The target is the chaperone modulatory protein CbpM from Burkholderiales.

Target sequence: MGNGYTVIEAGTGGTVVELDVLCRAAGLGPQWAEVAVRAGLIAGTPDEGFDARALQRLRRLAWLHAHFDADPELAALVVQLEDEIERLRARLRRLGAGC

Starting minibinder sequence: SRLKKILVLFLKIIRKKVEKYRRKVDEEGDTSGVQALLDLIQGFLAALREGPSAVEAAAQALVSSPFSEGTEELAAALNQ

Predicted structure:
């Protein structure tokens, strides 16, 4: 079942505006939002324009920029790794094997 | 830059390791080595706060670890 509902379709013009809003809320320039989208860290939704998770992720990128002088691509890779680690830790907790 | 190259290589290798060990857990219930891998990654994330030489040391720790398979390019970058 295919439909026209995609993040890209619903939020193309709104996504650009929403990314600017998200970037200002996080204290970042627009290059950061472009990298975050390409890295799969944020996506818009048709109903909200942005979600709290997207803002949280941009704030994490800002923190890495401020504290480690990370450029956008490096910061995105770090956040991707943090996500992968958390998924693995959650899996260990479900099995009762992780500390 | 050389530091950025080291970081990108480190992160790509580590992501593959995390996926490999996740699959071992999911498919076989095998959790061996997972905590050691997570500890190594935690050390790297901490090194980001300390600066470039700590980051290089953390990357070298991966090369010298039980998880060193596939780190040849990273090891070369560390020796430049």
């Amino acid at each position: 079942m295919g439909n026209g509902y995609t993040v890209i379709e619903a939020g193309t013009g709104g996504t650009v505006v929403e990314l600017d809003v998200l970037c200002r809320a996080a204290g970042l320039g627009p290059q950061w939002a472009e990298v975050a989208v390409r890295a799969g860290l944020i996506a818009g939704t048709p109903d909200e324009g942005f979600d709290a998770r997207a803002l949280q992720r941009l704030r994490r990128l800002a923190w890495l920029h401020a504290h480690f002088d990370a450029d956008p691509e490096l910061a995105a890779l770090v956040v991707q790794l943090e996500d992968e680690i958390e998924r693995l830790r959650a899996r260990l907790r479900r099995l009762g094997a992780g500390c | 830059s050389r530091l950025k190259k080291i970081l990108v290589l480190f992160l790509k290798i580590i992501r593959k390791k995390v996926e490999k060990y996740r699959r071992k857990v999911d498919e076989e219930g095998d959790t061996s080595g997972v905590q050691a891998l997570l500890d190594l990654i935690q050390g790297f994330l901490a090194a980001l706060r300390e600066g470039p030489s700590a980051v290089e040391a953390a990357a070298q720790a991966l090369v010298s670890s039980p998880f060193s398979e596939g780190t040849e390019e990273l090891a070369a970058a560390l020796n430049q």

Every structure and outcome described here is a computed prediction, and none rests on a binding measurement.

The first mutant changes binder Arg15 to Lys and Leu48 to Ile. In the starting design, which serves as the parent, Arg15 on helix 1 forms a hydrogen bond with target Gln80 and a salt bridge with Glu84, while Leu48 on helix 2 rests against target Phe68. Predicted affinity is about the same. Lys15 holds no lasting contact, whereas Ile48 meets target Trp63, Phe68 and Val78, so added hydrophobic contact may offset the lost polar bonds. Neither edit is kept.

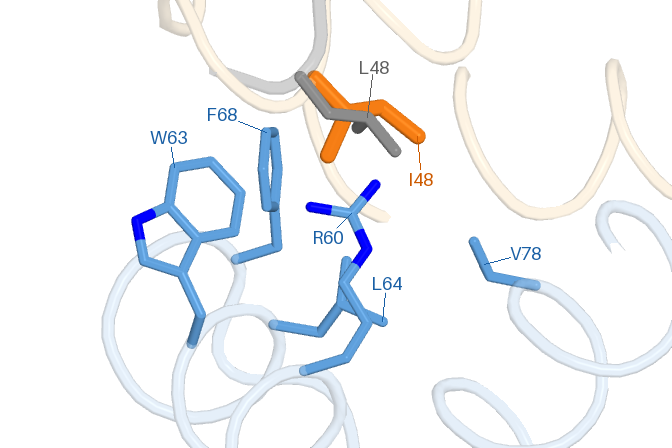
Binder Leu48 to Ile, with the old side chain in gray overlaid on the new pose, the new one in orange, and target Arg60, Trp63, Leu64, Phe68 and Val78 in blue. Here and below, any dashes link polar atoms that lie close in one sampled model; the text follows the consensus of the predictions, so the two can differ.

Binder Glu19 to Arg reverses the charge of a helix 1 residue that has no stable contact with CbpM. The mutant ranks level with the parent and is set aside. The arginine also finds no regular partner, which probably explains the lack of effect.

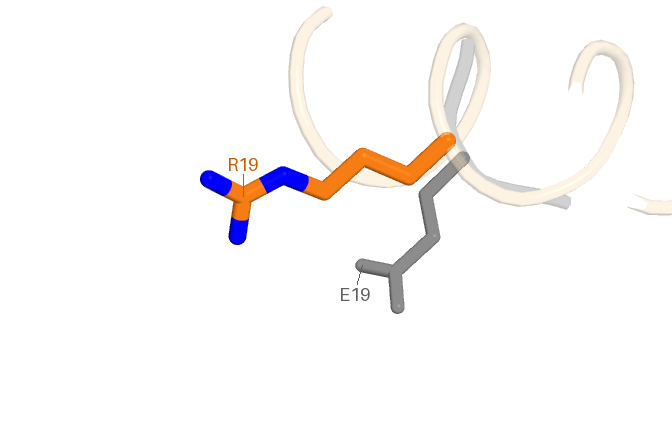
Binder Glu19 to Arg, with the old binder overlaid on the new pose and no target residue near enough to draw.

Binder Leu48 to Val shortens the side chain that lies against target Phe68. Binding is predicted to be essentially unchanged, and leucine stays. Valine only grazes target Trp63 and Leu64, suggesting that this position's contact with Phe68 contributes little.

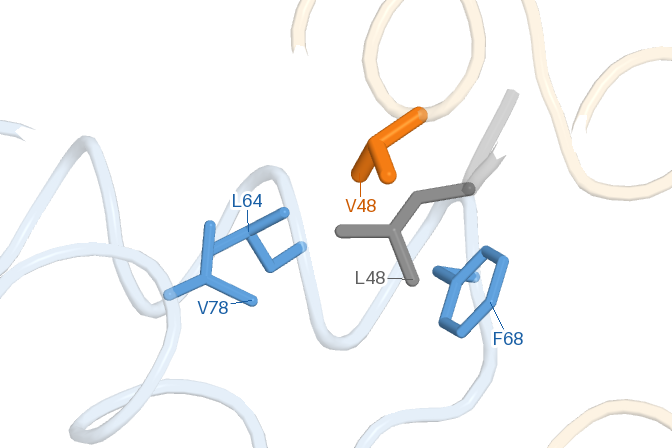
Binder Leu48 to Val, with target Leu64, Phe68 and Val78.

Two helix 1 edits come together in the next mutant, Val18 to Leu and Asp26 to Glu. The valine sits against target Glu84, and the aspartate forms a salt bridge with target Arg91. The pair is expected neither to help nor to hurt, and is not retained. Leu18 contacts target Leu81 instead, while Glu26 only brushes Arg91. A better hydrophobic match might balance the missing salt bridge, or both changes may be minor.

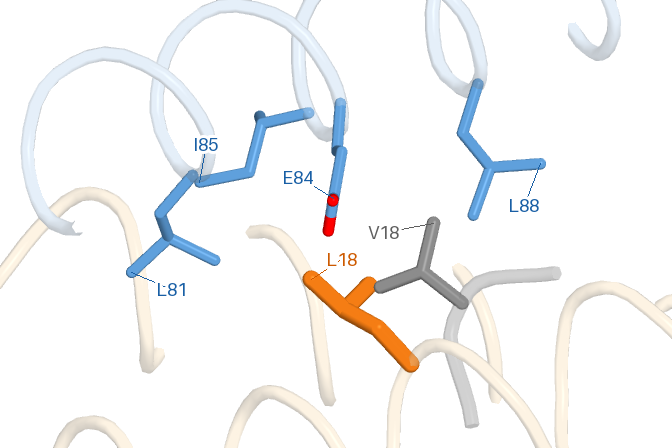
Binder Val18 to Leu, with target Leu81, Glu84, Ile85 and Leu88.

Binder Lys4 to Asn is paired with Val34 to Tyr. Lys4, early in helix 1, just reaches target Asp71, and Val34 on helix 2 lies against target Leu88 and Leu92. The ranking hardly moves, so the parent stands. Asn4 hydrogen-bonds to the backbone of target Asp69, and Tyr34 keeps only the Leu92 contact. Elsewhere, binder Leu7 meets target Val78 and binder Asp39 forms a salt bridge with target Arg89. The interface seems to exchange contacts without net benefit.

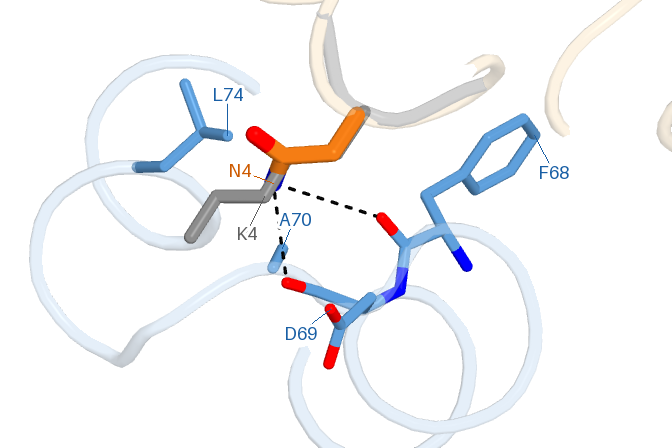
Binder Lys4 to Asn, with the old binder overlaid on the new pose, beside target Phe68, Asp69, Ala70 and Leu74.

Another mutant combines binder Arg15 to Lys with Val18 to Leu. Both parent residues contact target Glu84, and the arginine also bonds to Gln80. Predicted affinity stays near the parent's, and both edits are dropped. Lys15 merely skims target Leu77, while Leu18 again settles against target Leu81. The polar bonds of Arg15 appear dispensable, at least alongside a new hydrophobic contact.

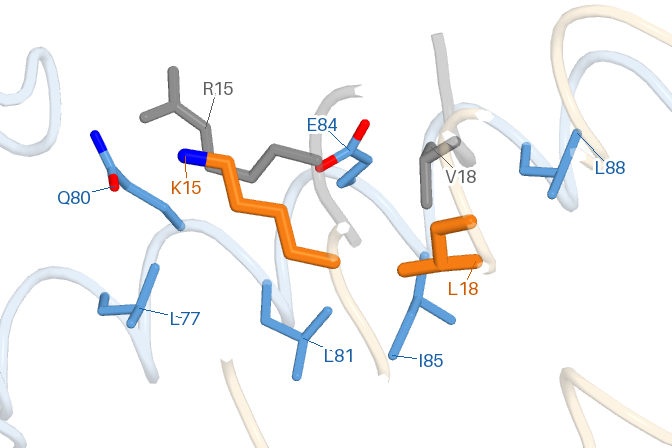
Binder Val18 to Leu and Arg15 to Lys, with target Leu77, Gln80, Leu81, Glu84, Ile85 and Leu88.

Binder Arg15 to Lys next accompanies Val25 to Ile, altering the partner of target Gln80 and Glu84 and a helix 1 residue that leans on target Arg91. This mutant is expected to bind about as well as the parent and does not replace it. Lys15 scarcely reaches Gln80. The larger Ile25 touches target Leu95 as well as Arg91, but Thr31 in the binder's loop loses contact with target Ala97, so gains and losses may cancel.

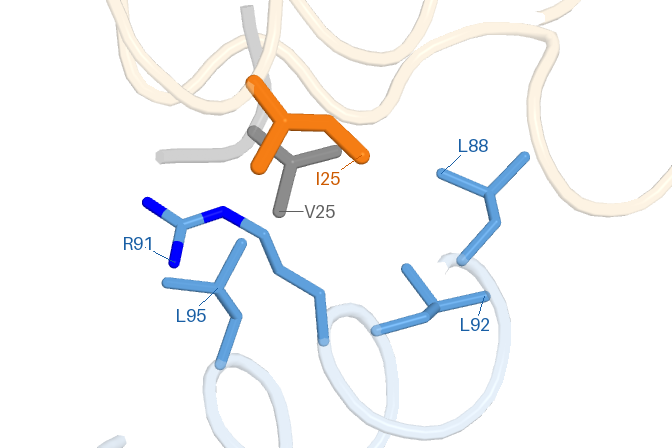
Binder Val25 to Ile, with target Leu88, Arg91, Leu92 and Leu95.

Val34 to Trp and Leu45 to Tyr place aromatic rings on binder helix 2, where the valine touches target Leu88 and Leu92 and the leucine touches target Glu82. No clear change in binding is predicted, and neither edit is carried forward. Trp34 keeps both leucine contacts. Tyr45 lies against target Val78 and Glu82 and hydrogen-bonds to their backbone. Binder Leu7 gains target Val78 while binder Ile41 loses target Leu81, suggesting that the extra bulk redistributes packing without improving it.

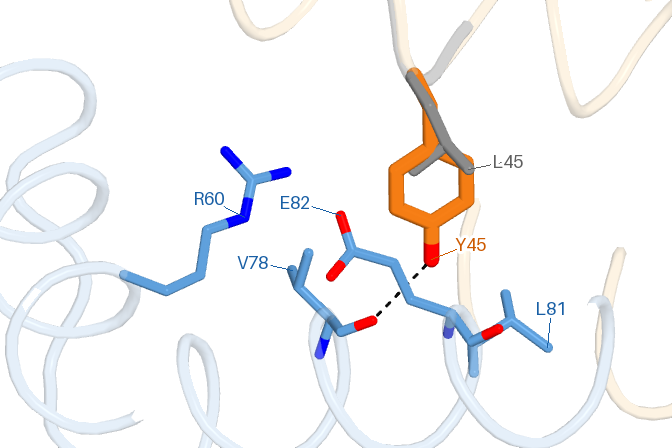
Binder Leu45 to Tyr, with the old binder overlaid on the new pose, beside target Arg60, Val78, Leu81 and Glu82.

Binder Ile41 to Met replaces a branched helix 2 side chain that spans target Leu81 and Ile85. The two designs rank about equally, so isoleucine remains. Methionine touches only Ile85, and that one hydrophobic partner may be enough here.

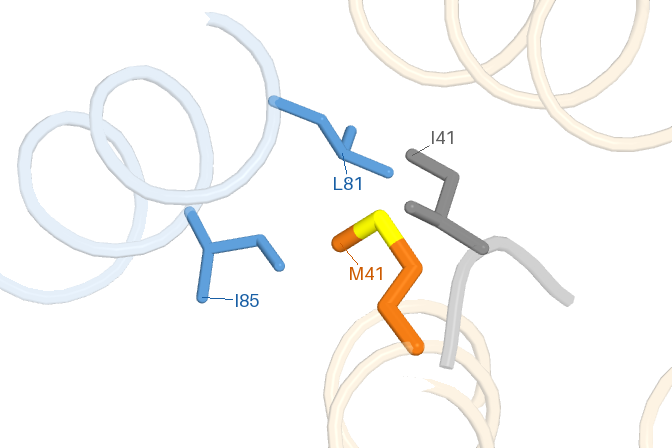
Binder Ile41 to Met, with target Leu81 and Ile85.

On binder helix 1, Ile14 to Met is combined with Glu19 to Arg. The isoleucine contacts target Leu81, and the glutamate has no persistent partner. Predicted affinity is higher, and this mutant becomes the parent. Met14 stays against Leu81 and Arg19 now forms a salt bridge with target Glu84, although binder Thr31 loses target Ala97. Because Arg19 alone makes no evident difference, the gain probably involves Met14, either directly or because its flexible side chain allows a fit in which the salt bridge can form.

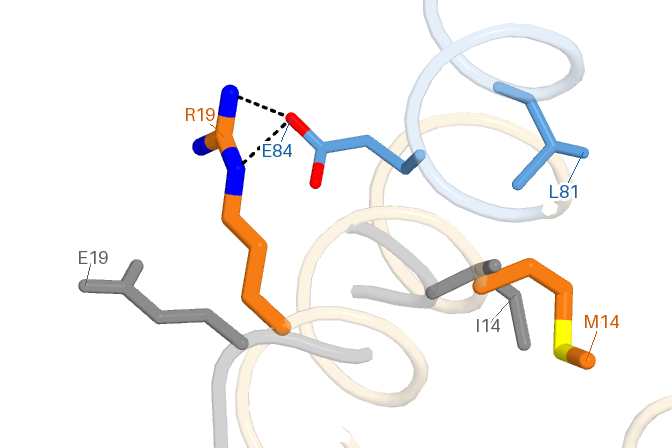
Binder Ile14 to Met and Glu19 to Arg, with target Leu81 and Glu84.

Binder Val8 to Met lengthens a helix 1 residue that lightly touches target Leu74. The mutant is predicted to bind much like the new parent and is not kept. Methionine lies across target Leu74 and Leu77, and the contacts do not explain why this fuller packing brings no benefit.

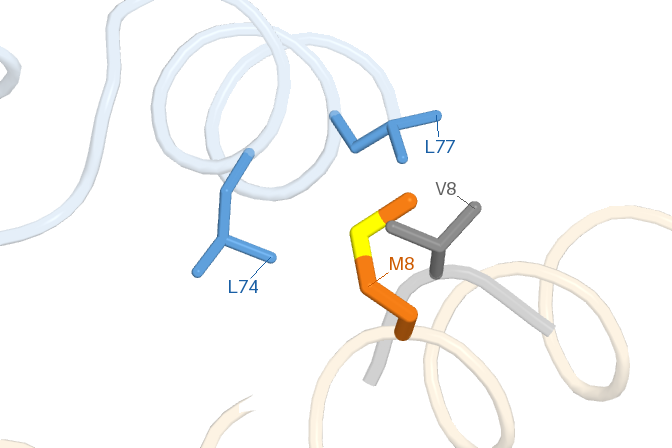
Binder Val8 to Met, with target Leu74 and Leu77.

Binder Lys4 to Leu changes a residue that, in the current parent, forms a salt bridge with Asp71 in a target loop. The edit is expected to hurt, and lysine is retained. Leucine makes only glancing contact with target Leu74. The likely cause is that a nonpolar side chain cannot replace the pairing with the aspartate.

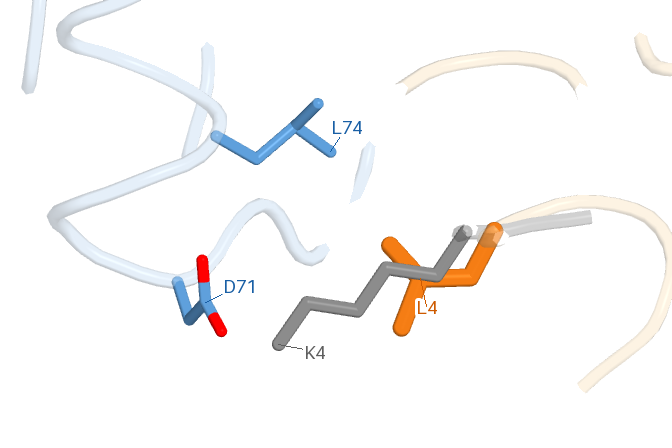
Binder Lys4 to Leu, with target Asp71 and Leu74.

The next mutant carries binder Arg15 to Lys and Arg49 to Asn. In this parent, Arg15 hydrogen-bonds to target Gln80, and Arg49 on helix 2 rests on target Trp63, near the like charge of target Arg60. Predicted affinity is little altered, leaving the parent in place. Lys15 preserves the hydrogen bond and Asn49 the tryptophan contact, which may account for the similarity. Removing the charge near Arg60 brings no apparent advantage in this pair.

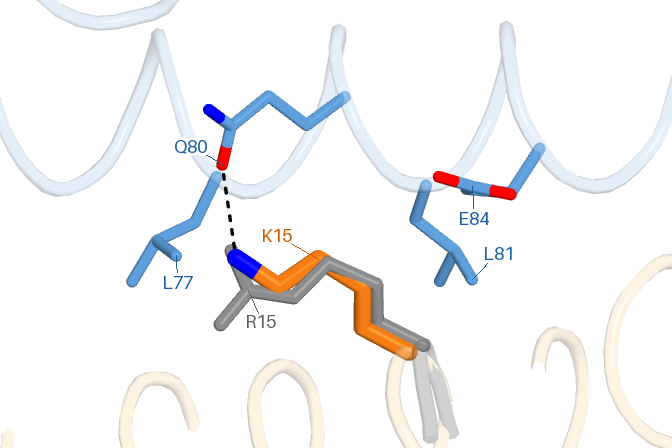
Binder Arg15 to Lys, with target Leu77, Gln80, Leu81 and Glu84.

Binder Val25 to Asp puts an acidic group where valine contacts target Arg91 and Leu95. The mutant ranks worse and is discarded. Its placement on the target is too uncertain for contacts to be assigned. Since isoleucine is tolerated here, the site may prefer a nonpolar side chain despite the nearby arginine, and aspartate's low helix propensity could also contribute.

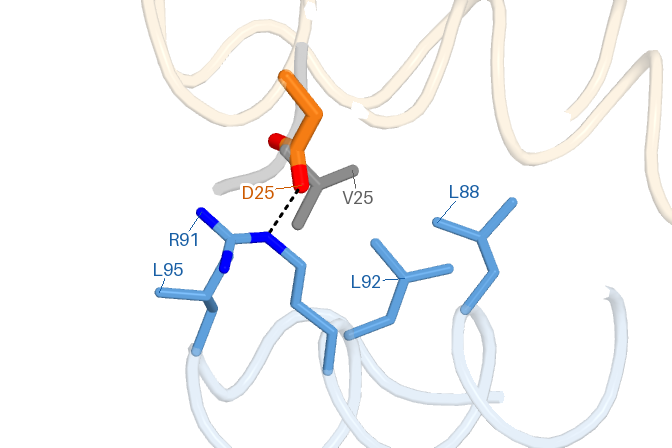
Binder Val25 to Asp, with target Leu88, Arg91, Leu92 and Leu95.

Binder Lys4 to Arg and Val34 to Ala alter, respectively, the salt bridge partner of target Asp71 and the residue against target Leu88 and Leu92. This mutant is predicted to bind more tightly, and both edits pass into the parent. Arg4 maintains the salt bridge, while Ala34 touches only Leu92. Arginine may engage the carboxylate more favorably, and alanine may stabilize helix 2 or ease its approach, but neither edit is tested alone.

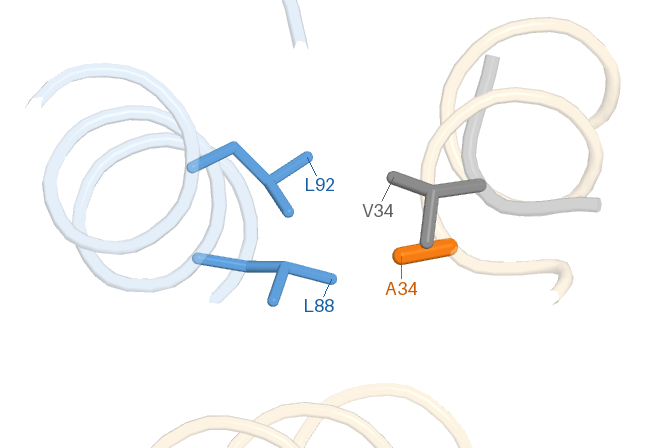
Binder Val34 to Ala, with target Leu88 and Leu92.

Binder Arg4 to Phe exchanges the residue paired with target Asp71 for an aromatic one. A weaker binder is expected, so arginine stays. Phenylalanine rests on target Leu74 and the salt bridge is gone. As with leucine at this position, nonpolar contact seems a poor substitute for a polar link to the target loop.

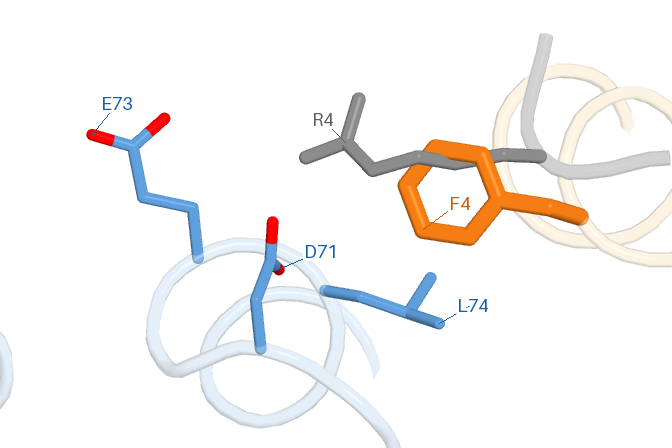
Binder Arg4 to Phe, with target Asp71, Glu73 and Leu74.

Binder Asp26 to Glu, now on its own, adds a methylene group to the salt bridge partner of target Arg91. The mutant ranks alongside the parent and is not adopted. Glutamate keeps the bridge and also lies along the arginine, suggesting that either acidic side chain serves.

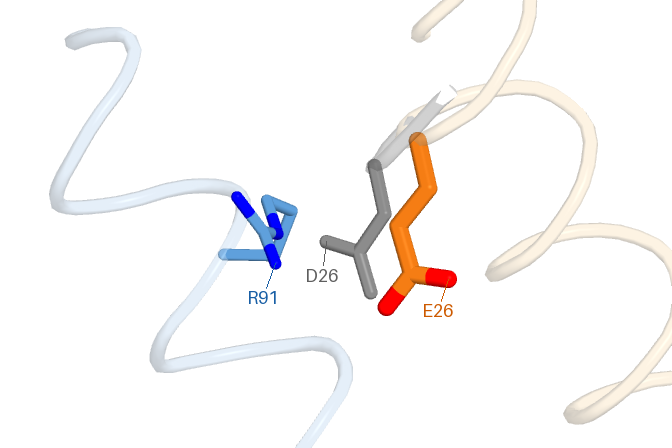
Binder Asp26 to Glu, with target Arg91.

Binder Arg4 to Met comes with Leu38 to Pro. The arginine pairs with target Asp71, and the leucine, on helix 2, sits among target Ile85, Leu88 and Arg89. Predicted affinity is lower, and the parent is unchanged. Met4 contacts target Leu74 in place of Asp71. Pro38 loses Ile85 but still touches Leu88 and Arg89, with a backbone hydrogen bond to the latter, and binder Asp39 gains a salt bridge to that same arginine. The lost Asp71 pairing and proline's tendency to disrupt helices are both plausible causes, and they cannot be separated here.

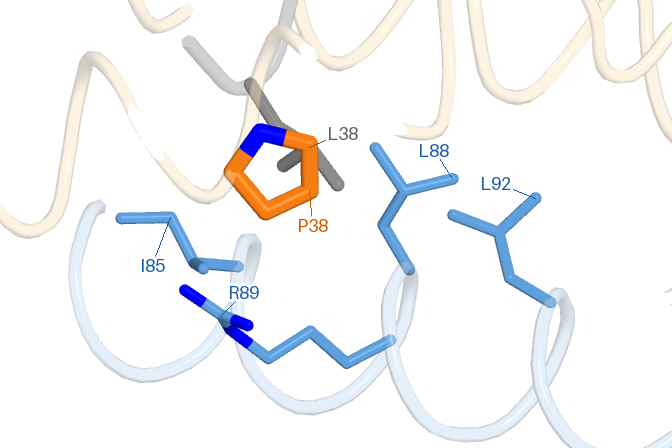
Binder Leu38 to Pro, with target Ile85, Leu88, Arg89 and Leu92.

Binder Leu7 to Lys introduces a positive charge at a helix 1 position that rests against target Leu74. The mutant is predicted to bind far more tightly and becomes the parent. Lysine keeps the Leu74 contact, presumably through its hydrocarbon stem. Elsewhere, binder Arg22 comes against target Arg91 and binder Arg49 against target Phe68. The charge may complement the acidic stretch around target Asp71 and Glu73, but Lys7 forms no modelled salt bridge, and the contacts do not fully explain so large a gain.

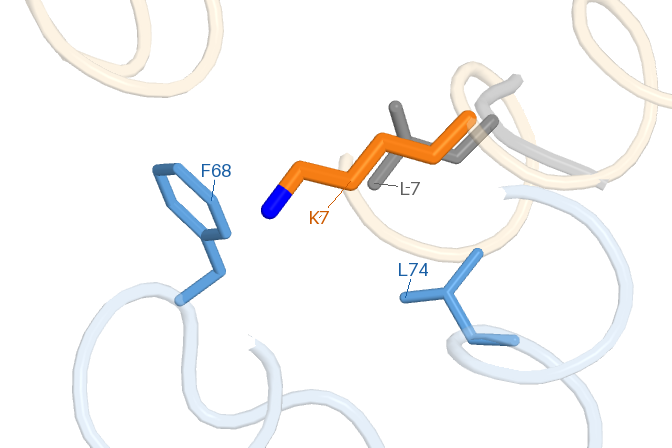
Binder Leu7 to Lys, with target Phe68 and Leu74.

This mutant is the best design overall. It ranks far better than the start, has a confidently predicted interface, and carries Lys4 to Arg, Leu7 to Lys, Ile14 to Met, Glu19 to Arg and Val34 to Ala.

Final minibinder sequence: SRLRKIKVLFLKIMRKKVRKYRRKVDEEGDTSGAQALLDLIQGFLAALREGPSAVEAAAQALVSSPFSEGTEELAAALNQ

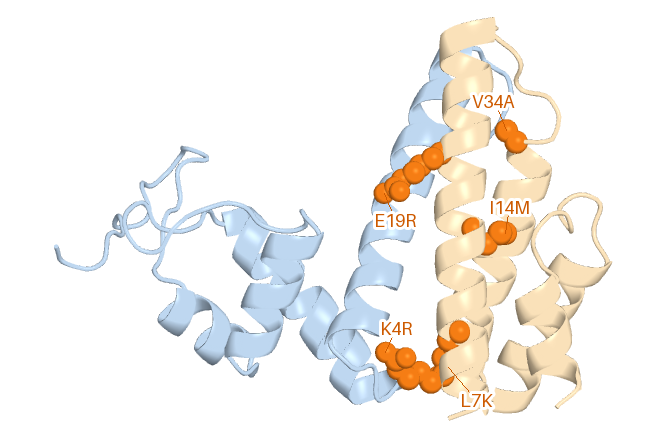
The whole final complex, with the target in pale blue, the binder in pale orange and the side chains that differ from the start as orange spheres.

The predictions favor a binder that covers the target's helical hydrophobic surface and borders it with complementary charges. On binder helix 1, Val8, Leu11, Met14 and Val18 together cover target Leu77, Val78, Leu81 and Leu88. On helix 2, Ala34, Leu38 and Ile41 cover target Leu81, Ile85, Leu88 and Leu92, while binder Leu48 and Arg49 meet target Phe68. The polar links run from binder Arg4 to target Asp71, Arg15 to target Gln80, Arg19 and Arg22 to target Glu84, and Asp26 to target Arg91.

The strongest predicted preference is for lysine over leucine at binder position 7. Met14 with Arg19, and Arg4 with Ala34, are favored as pairs. Position 15 tolerates lysine, position 26 either acid, and position 48 leucine, isoleucine or valine, while extra bulk at positions 8, 18, 34 and 45 brings no evident gain in the mutants tried. The predictions argue against a hydrophobic residue at position 4, aspartate in place of a nonpolar residue at position 25 and, less certainly, proline at position 38.